Biochemist: A phenylalanine sits in a loop at this site, with several binder side chains gathered around it. It belongs to the target, a winged helix-turn-helix domain-containing protein from Moraxella.

The target sequence, possibly a single domain, is: MTQNQQILDYLMAGNTITPLEALERFGCFSLAARVYELKNTHGKPIQSKLIELPNGKRCAQYWLDRDYIAITSLKDQMGVNGVKSV

The starting 72-residue minibinder is: SEREILRYLLEGSDGKFMKALKAGDYERAAEVIINTIAKFLGSESAISDFQEAKDALGPEKFVKLIMRVLSQ

The two are predicted to dock like this:
Amino acid sequence: MTQNQQILDYLMAGNTITPLEALERFGCFSLAARVYELKNTHGKPIQSKLIELPNGKRCAQYWLDRDYIAITSLKDQMGVNGVKSV
Amino acid sequence: SEREILRYLLEGSDGKFMKALKAGDYERAAEVIINTIAKFLGSESAISDFQEAKDALGPEKFVKLIMRVLSQ
Repeated sequence: MTQNQQILDYLMAGNTITPLEALERFGCFSLAARVYELKNTHGKPIQSKLIELPNGKRCAQYWLDRDYIAITSLKDQMGVNGVKSV
Repeated sequence: SEREILRYLLEGSDGKFMKALKAGDYERAAEVIINTIAKFLGSESAISDFQEAKDALGPEKFVKLIMRVLSQ
């Protein structure tokens, strides 16, 4: 599994991610590069902000919007399961 | 590549990395790591991210984390 896919799966689960978390969890040396590829090559609408750390410095934080996750998960279920009557 | 970075740390850097490790000077070892990664990645944002990781973990944990990642 690629780092792009590992990070995407983590964000699709409703998590946020920072560069330190990506390094610790996935051995990712450049989260910004993975996010750029996911956004621009794979069309994933990843959002970002700068957060303030306790030492007064700032780092990036990334996530997928909750509504996007919900809609995308529903589309995947429909594609895998076909037309299901409820 | 990560293998090239690991080889440079262990066999290159004019021995700076291994000397720092042997002396227990994790701050200097961390500095050599960050400079090496910046050299191979060519990214200023990567330098900042690794500096923040060092500040958050402390130099010893940071060095150990990076060496674990590079050895995978």

How do they meet?

Structural biologist: That residue is Phe29, and binder helices 3, 4 and 5 all reach it. Helices 4 and 5 also cover the target's helical Pro19, Leu20, Leu23 and Glu24, and helix 4 extends to its Leu53, Asn55 and Lys57. All structures and outcomes here are computed, not measured.

Biochemist: The first mutation is F50Y, in helix 4, where binder Phe50 rests against target Leu23 and Phe29. What happens?

Structural biologist: It is predicted to be strongly deleterious, and no reliable complex emerges. Tyrosine adds only a hydroxyl, which probably lacks room or a hydrogen-bond partner in these nonpolar surroundings.

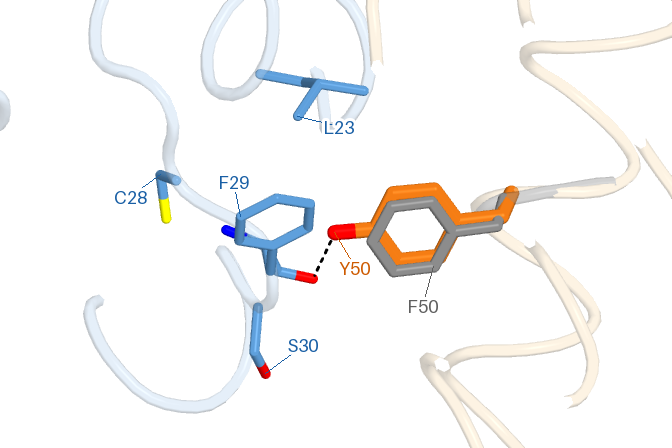
F50Y near target Leu23, Cys28, Phe29 and Ser30, with the old side chain gray, the new one orange and target residues blue. Throughout, dashed lines are the polar contacts of just the one model drawn; the text goes by what most predictions agree on, which may be fewer bonds.

Biochemist: What about A53T? Binder Ala53, also in helix 4, just grazes target Leu20 and Leu23.

Structural biologist: The prediction is strongly deleterious, with the binder's placement left uncertain. A polar hydroxyl facing two leucines may lose its water without compensation.

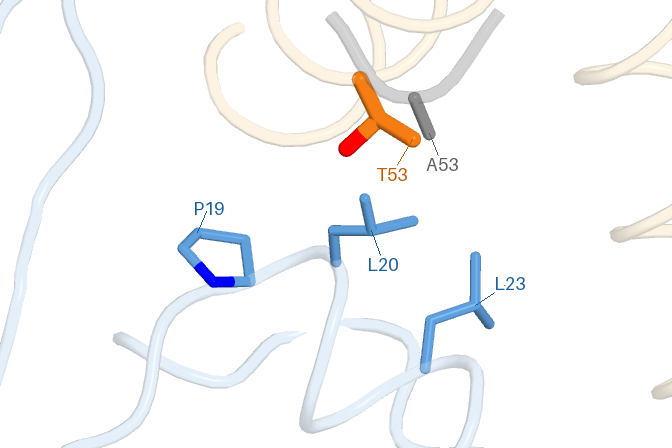
A53T beside target Pro19, Leu20 and Leu23.

Biochemist: On the same helix, Glu52 lies against target Leu53 and Lys57 and hydrogen-bonds to Asn55. How does E52Q fare?

Structural biologist: It is predicted to be beneficial, and this variant becomes the current lead. Gln52 keeps the contact with target Leu53 and now hydrogen-bonds to the backbone of Arg58. An amide can donate as well as accept hydrogen bonds, which may suit that strand better than a carboxylate.

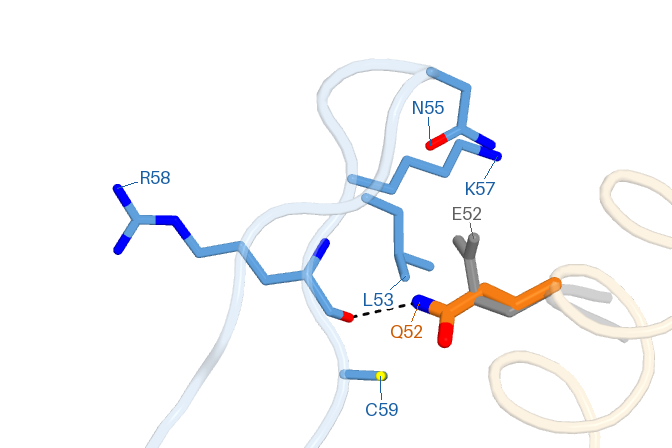
E52Q with target Leu53, Asn55, Lys57, Arg58 and Cys59.

Biochemist: In helix 5, binder Leu65 sits against target Leu23 and Glu24. What does L65Y do to the current lead?

Structural biologist: A large deleterious effect is predicted. There is no trustworthy pose to inspect, but the rigid, hydroxyl-tipped ring may fit poorly against the target helix.

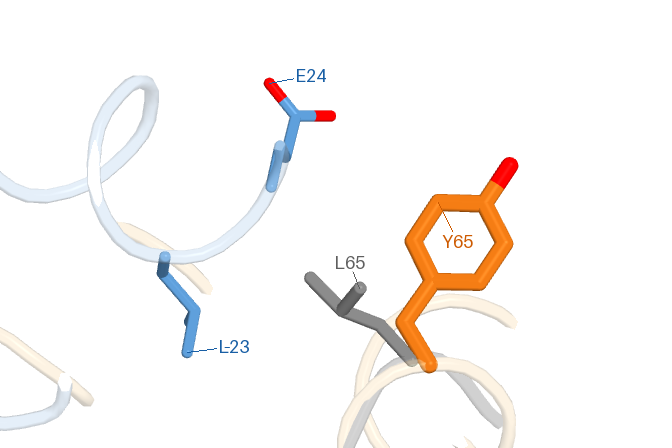
L65Y laid onto the earlier design's pose, with target Leu23 and Glu24.

Biochemist: F50Y comes up again, now alongside Gln52, with binder Phe50 still touching target Leu23 and Phe29. And in this setting?

Structural biologist: Again it is predicted to be strongly deleterious, without a dependable complex. The hydroxyl seems unwelcome with either residue at binder position 52.

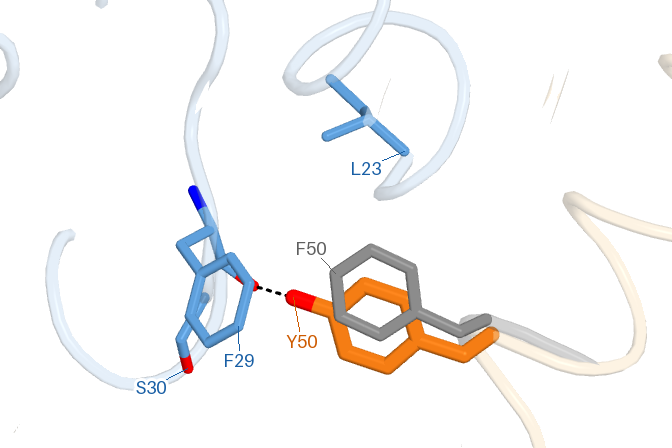
F50Y with target Leu23, Phe29 and Ser30.

Biochemist: And L65K, replacing the binder leucine next to target Leu23 and Glu24?

Structural biologist: That comes out as strongly deleterious in the prediction, and the docking is unresolved. Lysine could in principle pair with target Glu24, but both substitutions here suggest that leucine's nonpolar fit matters more.

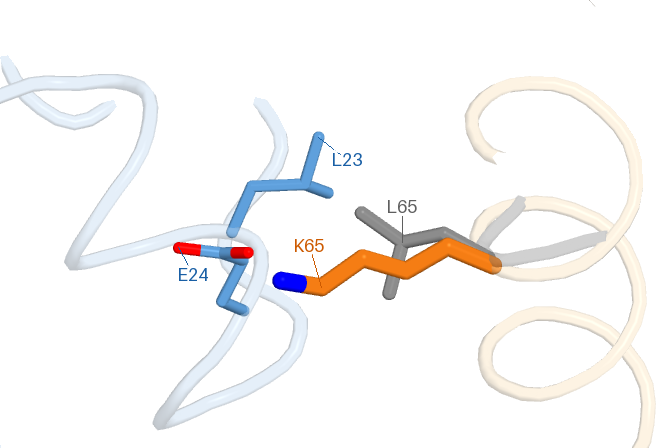
L65K superimposed on the earlier design's pose, with target Leu23 and Glu24.

Biochemist: Binder Asp55, in helix 4, forms a salt bridge with target Lys57. What comes of D55V?

Structural biologist: It is predicted to be neutral, so the current lead keeps aspartate. Valine loses the bridge and only brushes target Asn55, while binder Ile66 gains contact with target Phe29. The charge pair may be worth little, as is common near solvent.

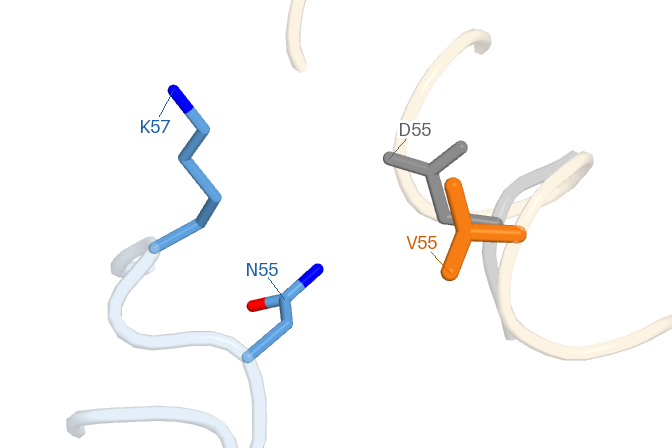
D55V beside target Asn55 and Lys57.

Biochemist: A53V changes the binder alanine that lightly touches target Leu20 and Leu23. How does it compare?

Structural biologist: The predicted effect is neutral, and alanine stays. Valine nestles against target Pro19, Leu20 and Leu23. Binder Glu2 and Leu41 reach target Phe29, and binder Ser45 hydrogen-bonds to target Ser30, but Gln52 lets go of target Leu53 and Arg58, so gains and losses may cancel. Since valine resembles threonine in shape, polarity is the likelier problem with A53T.

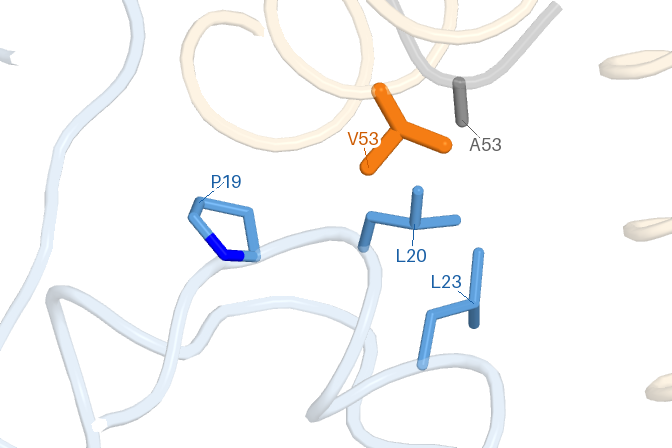
A53V with target Pro19, Leu20 and Leu23.

Biochemist: Binder Ile66, in helix 5, leans on target Leu23. What about I66T?

Structural biologist: It is predicted to be severely deleterious, and no convincing binding mode appears. Threonine is smaller and more polar, which probably disrupts nonpolar packing at the interface or within the binder.

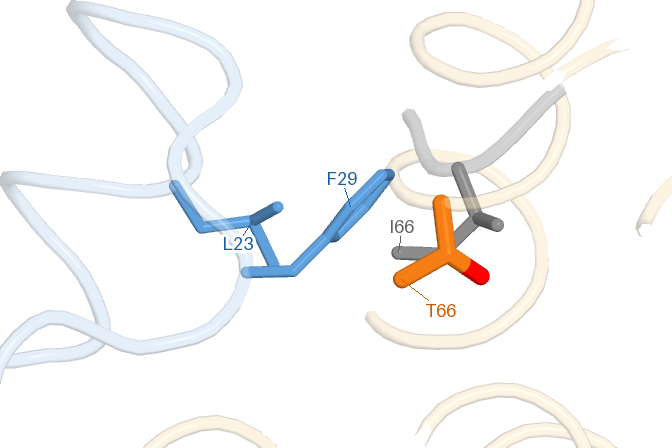
I66T near target Leu23 and Phe29.

Biochemist: Over in helix 1, binder Glu2 scarcely reaches target Gly27. What does E2N do?

Structural biologist: This mutation is predicted to be beneficial and joins E52Q in the current lead. Asn2 only skims target Phe29, and binder Phe50 loses its contact with target Leu23. Those contacts do not explain the gain.

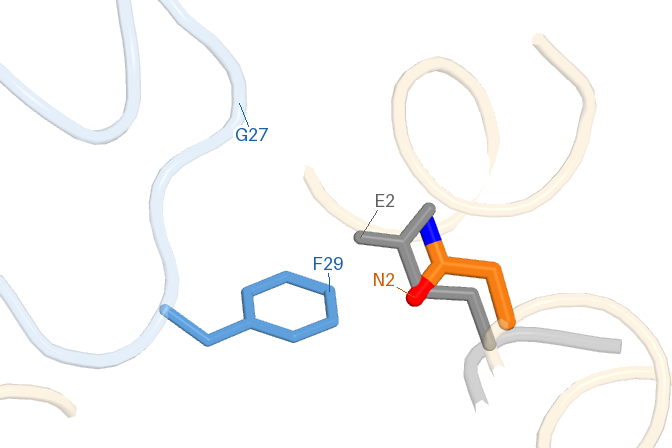
E2N with target Gly27 and Phe29.

Biochemist: That leaves binder Phe50 against target Phe29. How does F50L turn out?

Structural biologist: It is predicted to be strongly beneficial and is carried into the current lead. Leu50 still meets target Phe29. Binder Ser45 gains a hydrogen bond to target Ser30, while binder Asp49 contacts that serine and hydrogen-bonds to the backbone of target Leu31. Binder Gln52 loses touch with target Leu53. The smaller, still nonpolar side chain may let helix 4 settle against the loop.

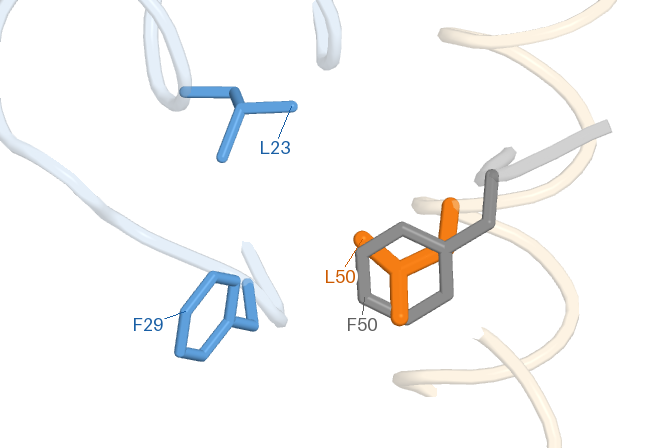
F50L beside target Leu23 and Phe29.

Biochemist: Binder Ala53 now rests on target Leu20. What is the result of A53F?

Structural biologist: A strongly deleterious one, by prediction. The ring reaches target Pro19, Leu20 and Leu23, and binder Gln52 gains a hydrogen bond to the target's Arg58 backbone. However, binder Leu41, Ser45 and Asp49 lose their respective interactions with target Phe29, Ser30 and Pro19. The bulk probably levers the binder out of position.

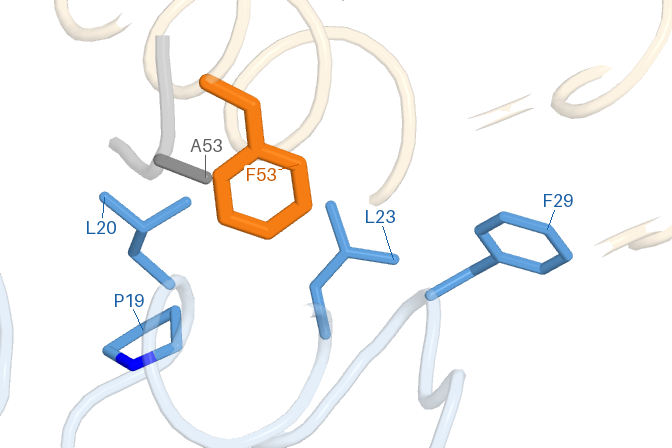
A53F among target Pro19, Leu20, Leu23 and Phe29.

Biochemist: Binder Asp55 lies along target Lys57, forms the salt bridge, and makes a backbone hydrogen bond to target Asn55. What about D55K?

Structural biologist: It is predicted to be deleterious. The hydrogen bond and packing survive, but the bridge goes, and binder Ala56 parts from target Leu53. Because valine is tolerated without the bridge, repulsion between the two lysines is a plausible cause.

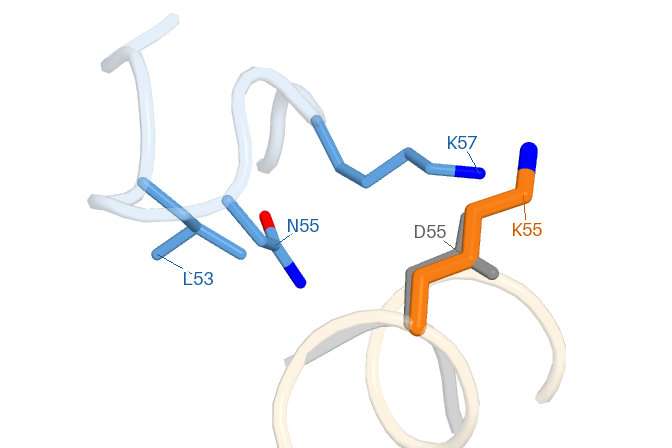
D55K with target Leu53, Asn55 and Lys57.

Biochemist: And D55W, at that same aspartate beside target Asn55 and Lys57?

Structural biologist: Here the prediction is neutral, leaving the current lead unchanged. Tryptophan keeps the backbone hydrogen bond and lies against target Lys57. The position appears to have room, and the salt bridge again looks dispensable.

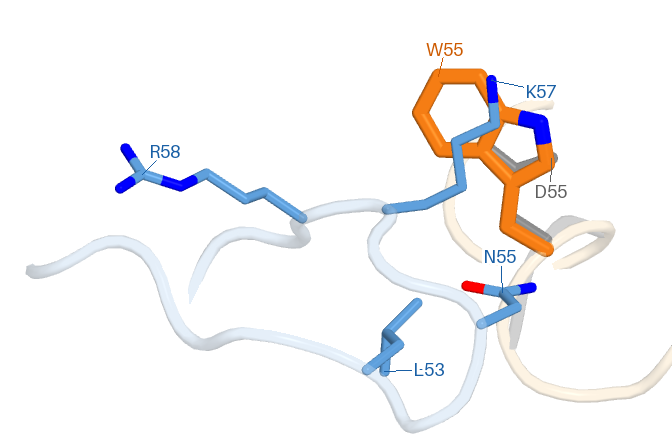
D55W near target Leu53, Asn55, Lys57 and Arg58.

Biochemist: How does A53W fare, replacing the binder alanine on target Leu20?

Structural biologist: It is predicted to be strongly deleterious. Tryptophan covers target Pro19, Leu20 and Leu23, but binder Ser45 loses its bond to target Ser30, and binder Asp49 comes away from target Pro19 and Ser30. As with phenylalanine, local contact seems to come at the expense of the neighbors.

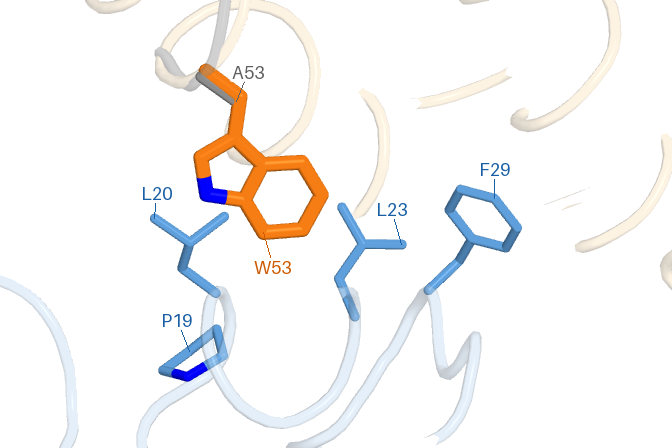
A53W with the old binder laid onto the new pose, showing target Pro19, Leu20, Leu23 and Phe29.

Biochemist: Binder Ala46, in helix 4, makes glancing contact with target Phe29 and Ser30. What does A46S do?

Structural biologist: Its predicted effect is neutral, and it is not kept. Serine touches the same residues just as lightly, so its hydroxyl apparently adds little.

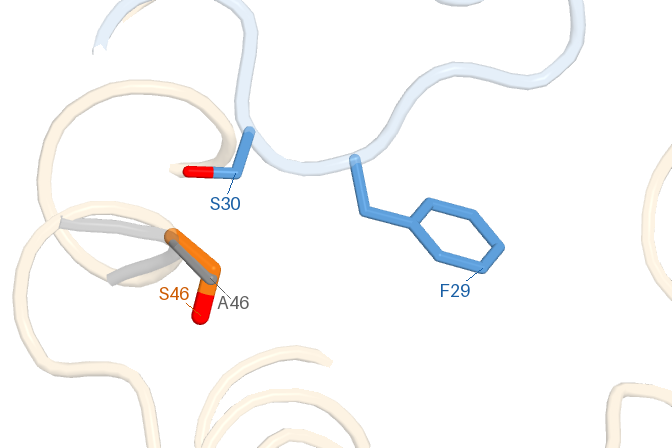
A46S beside target Phe29 and Ser30.

Biochemist: Binder Ile66 now contacts both target Leu23 and Phe29. What about I66V?

Structural biologist: This variant is predicted to be neutral, so isoleucine remains. Valine only brushes those two residues. Although the background differs, the contrast with threonine suggests that nonpolar character matters more here than length.

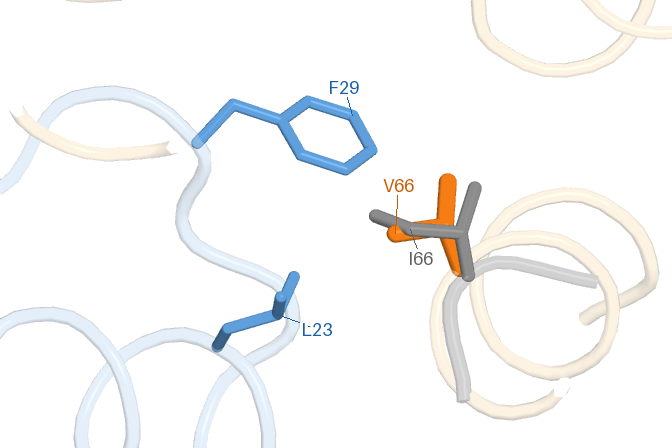
I66V with target Leu23 and Phe29.

Biochemist: Which design ranks best overall?

Structural biologist: The one carrying E2N, F50L and E52Q, which is predicted to be far better than the start and has a confidently modelled interface.

Its sequence is: SNREILRYLLEGSDGKFMKALKAGDYERAAEVIINTIAKFLGSESAISDLQQAKDALGPEKFVKLIMRVLSQ

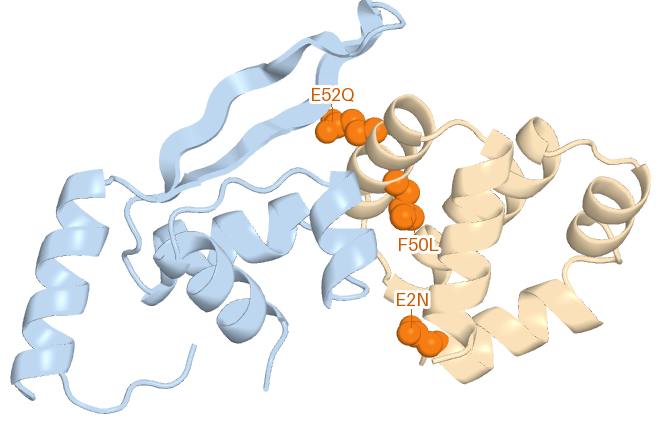
The whole final complex, with the target pale blue, the binder pale orange and side chains that differ from the start as orange spheres.

Biochemist: So what does this target want from a binder?

Structural biologist: The predictions favor a closely fitted nonpolar face. Binder Ile37, Leu41, Leu50, Ile66, Val69 and Leu70 surround target Phe29. Binder Phe62 and Leu65 help cover target Leu23, while binder Ala53, Ala56 and Leu57 meet target Leu20. Among the variants tried, the preferences are leucine at binder positions 50 and 65, alanine or valine at 53, and isoleucine or valine at 66.

Around that face, they favor hydrogen bonds. Binder Ser45 pairs with target Ser30, and binder Asp49 with the backbone of target Leu31 and Ala32. Glutamine is preferred to glutamate at binder position 52, where in the final design it touches target Pro19 and Cys59 and bonds to the Ala60 backbone. Asparagine is favored at binder position 2 for unclear reasons, and 55 accepts aspartate, valine or tryptophan.

On the binder, the predictions argue against tyrosine at 50 or 65, threonine at 53 or 66, large aromatic rings at 53, and lysine at 55 or 65.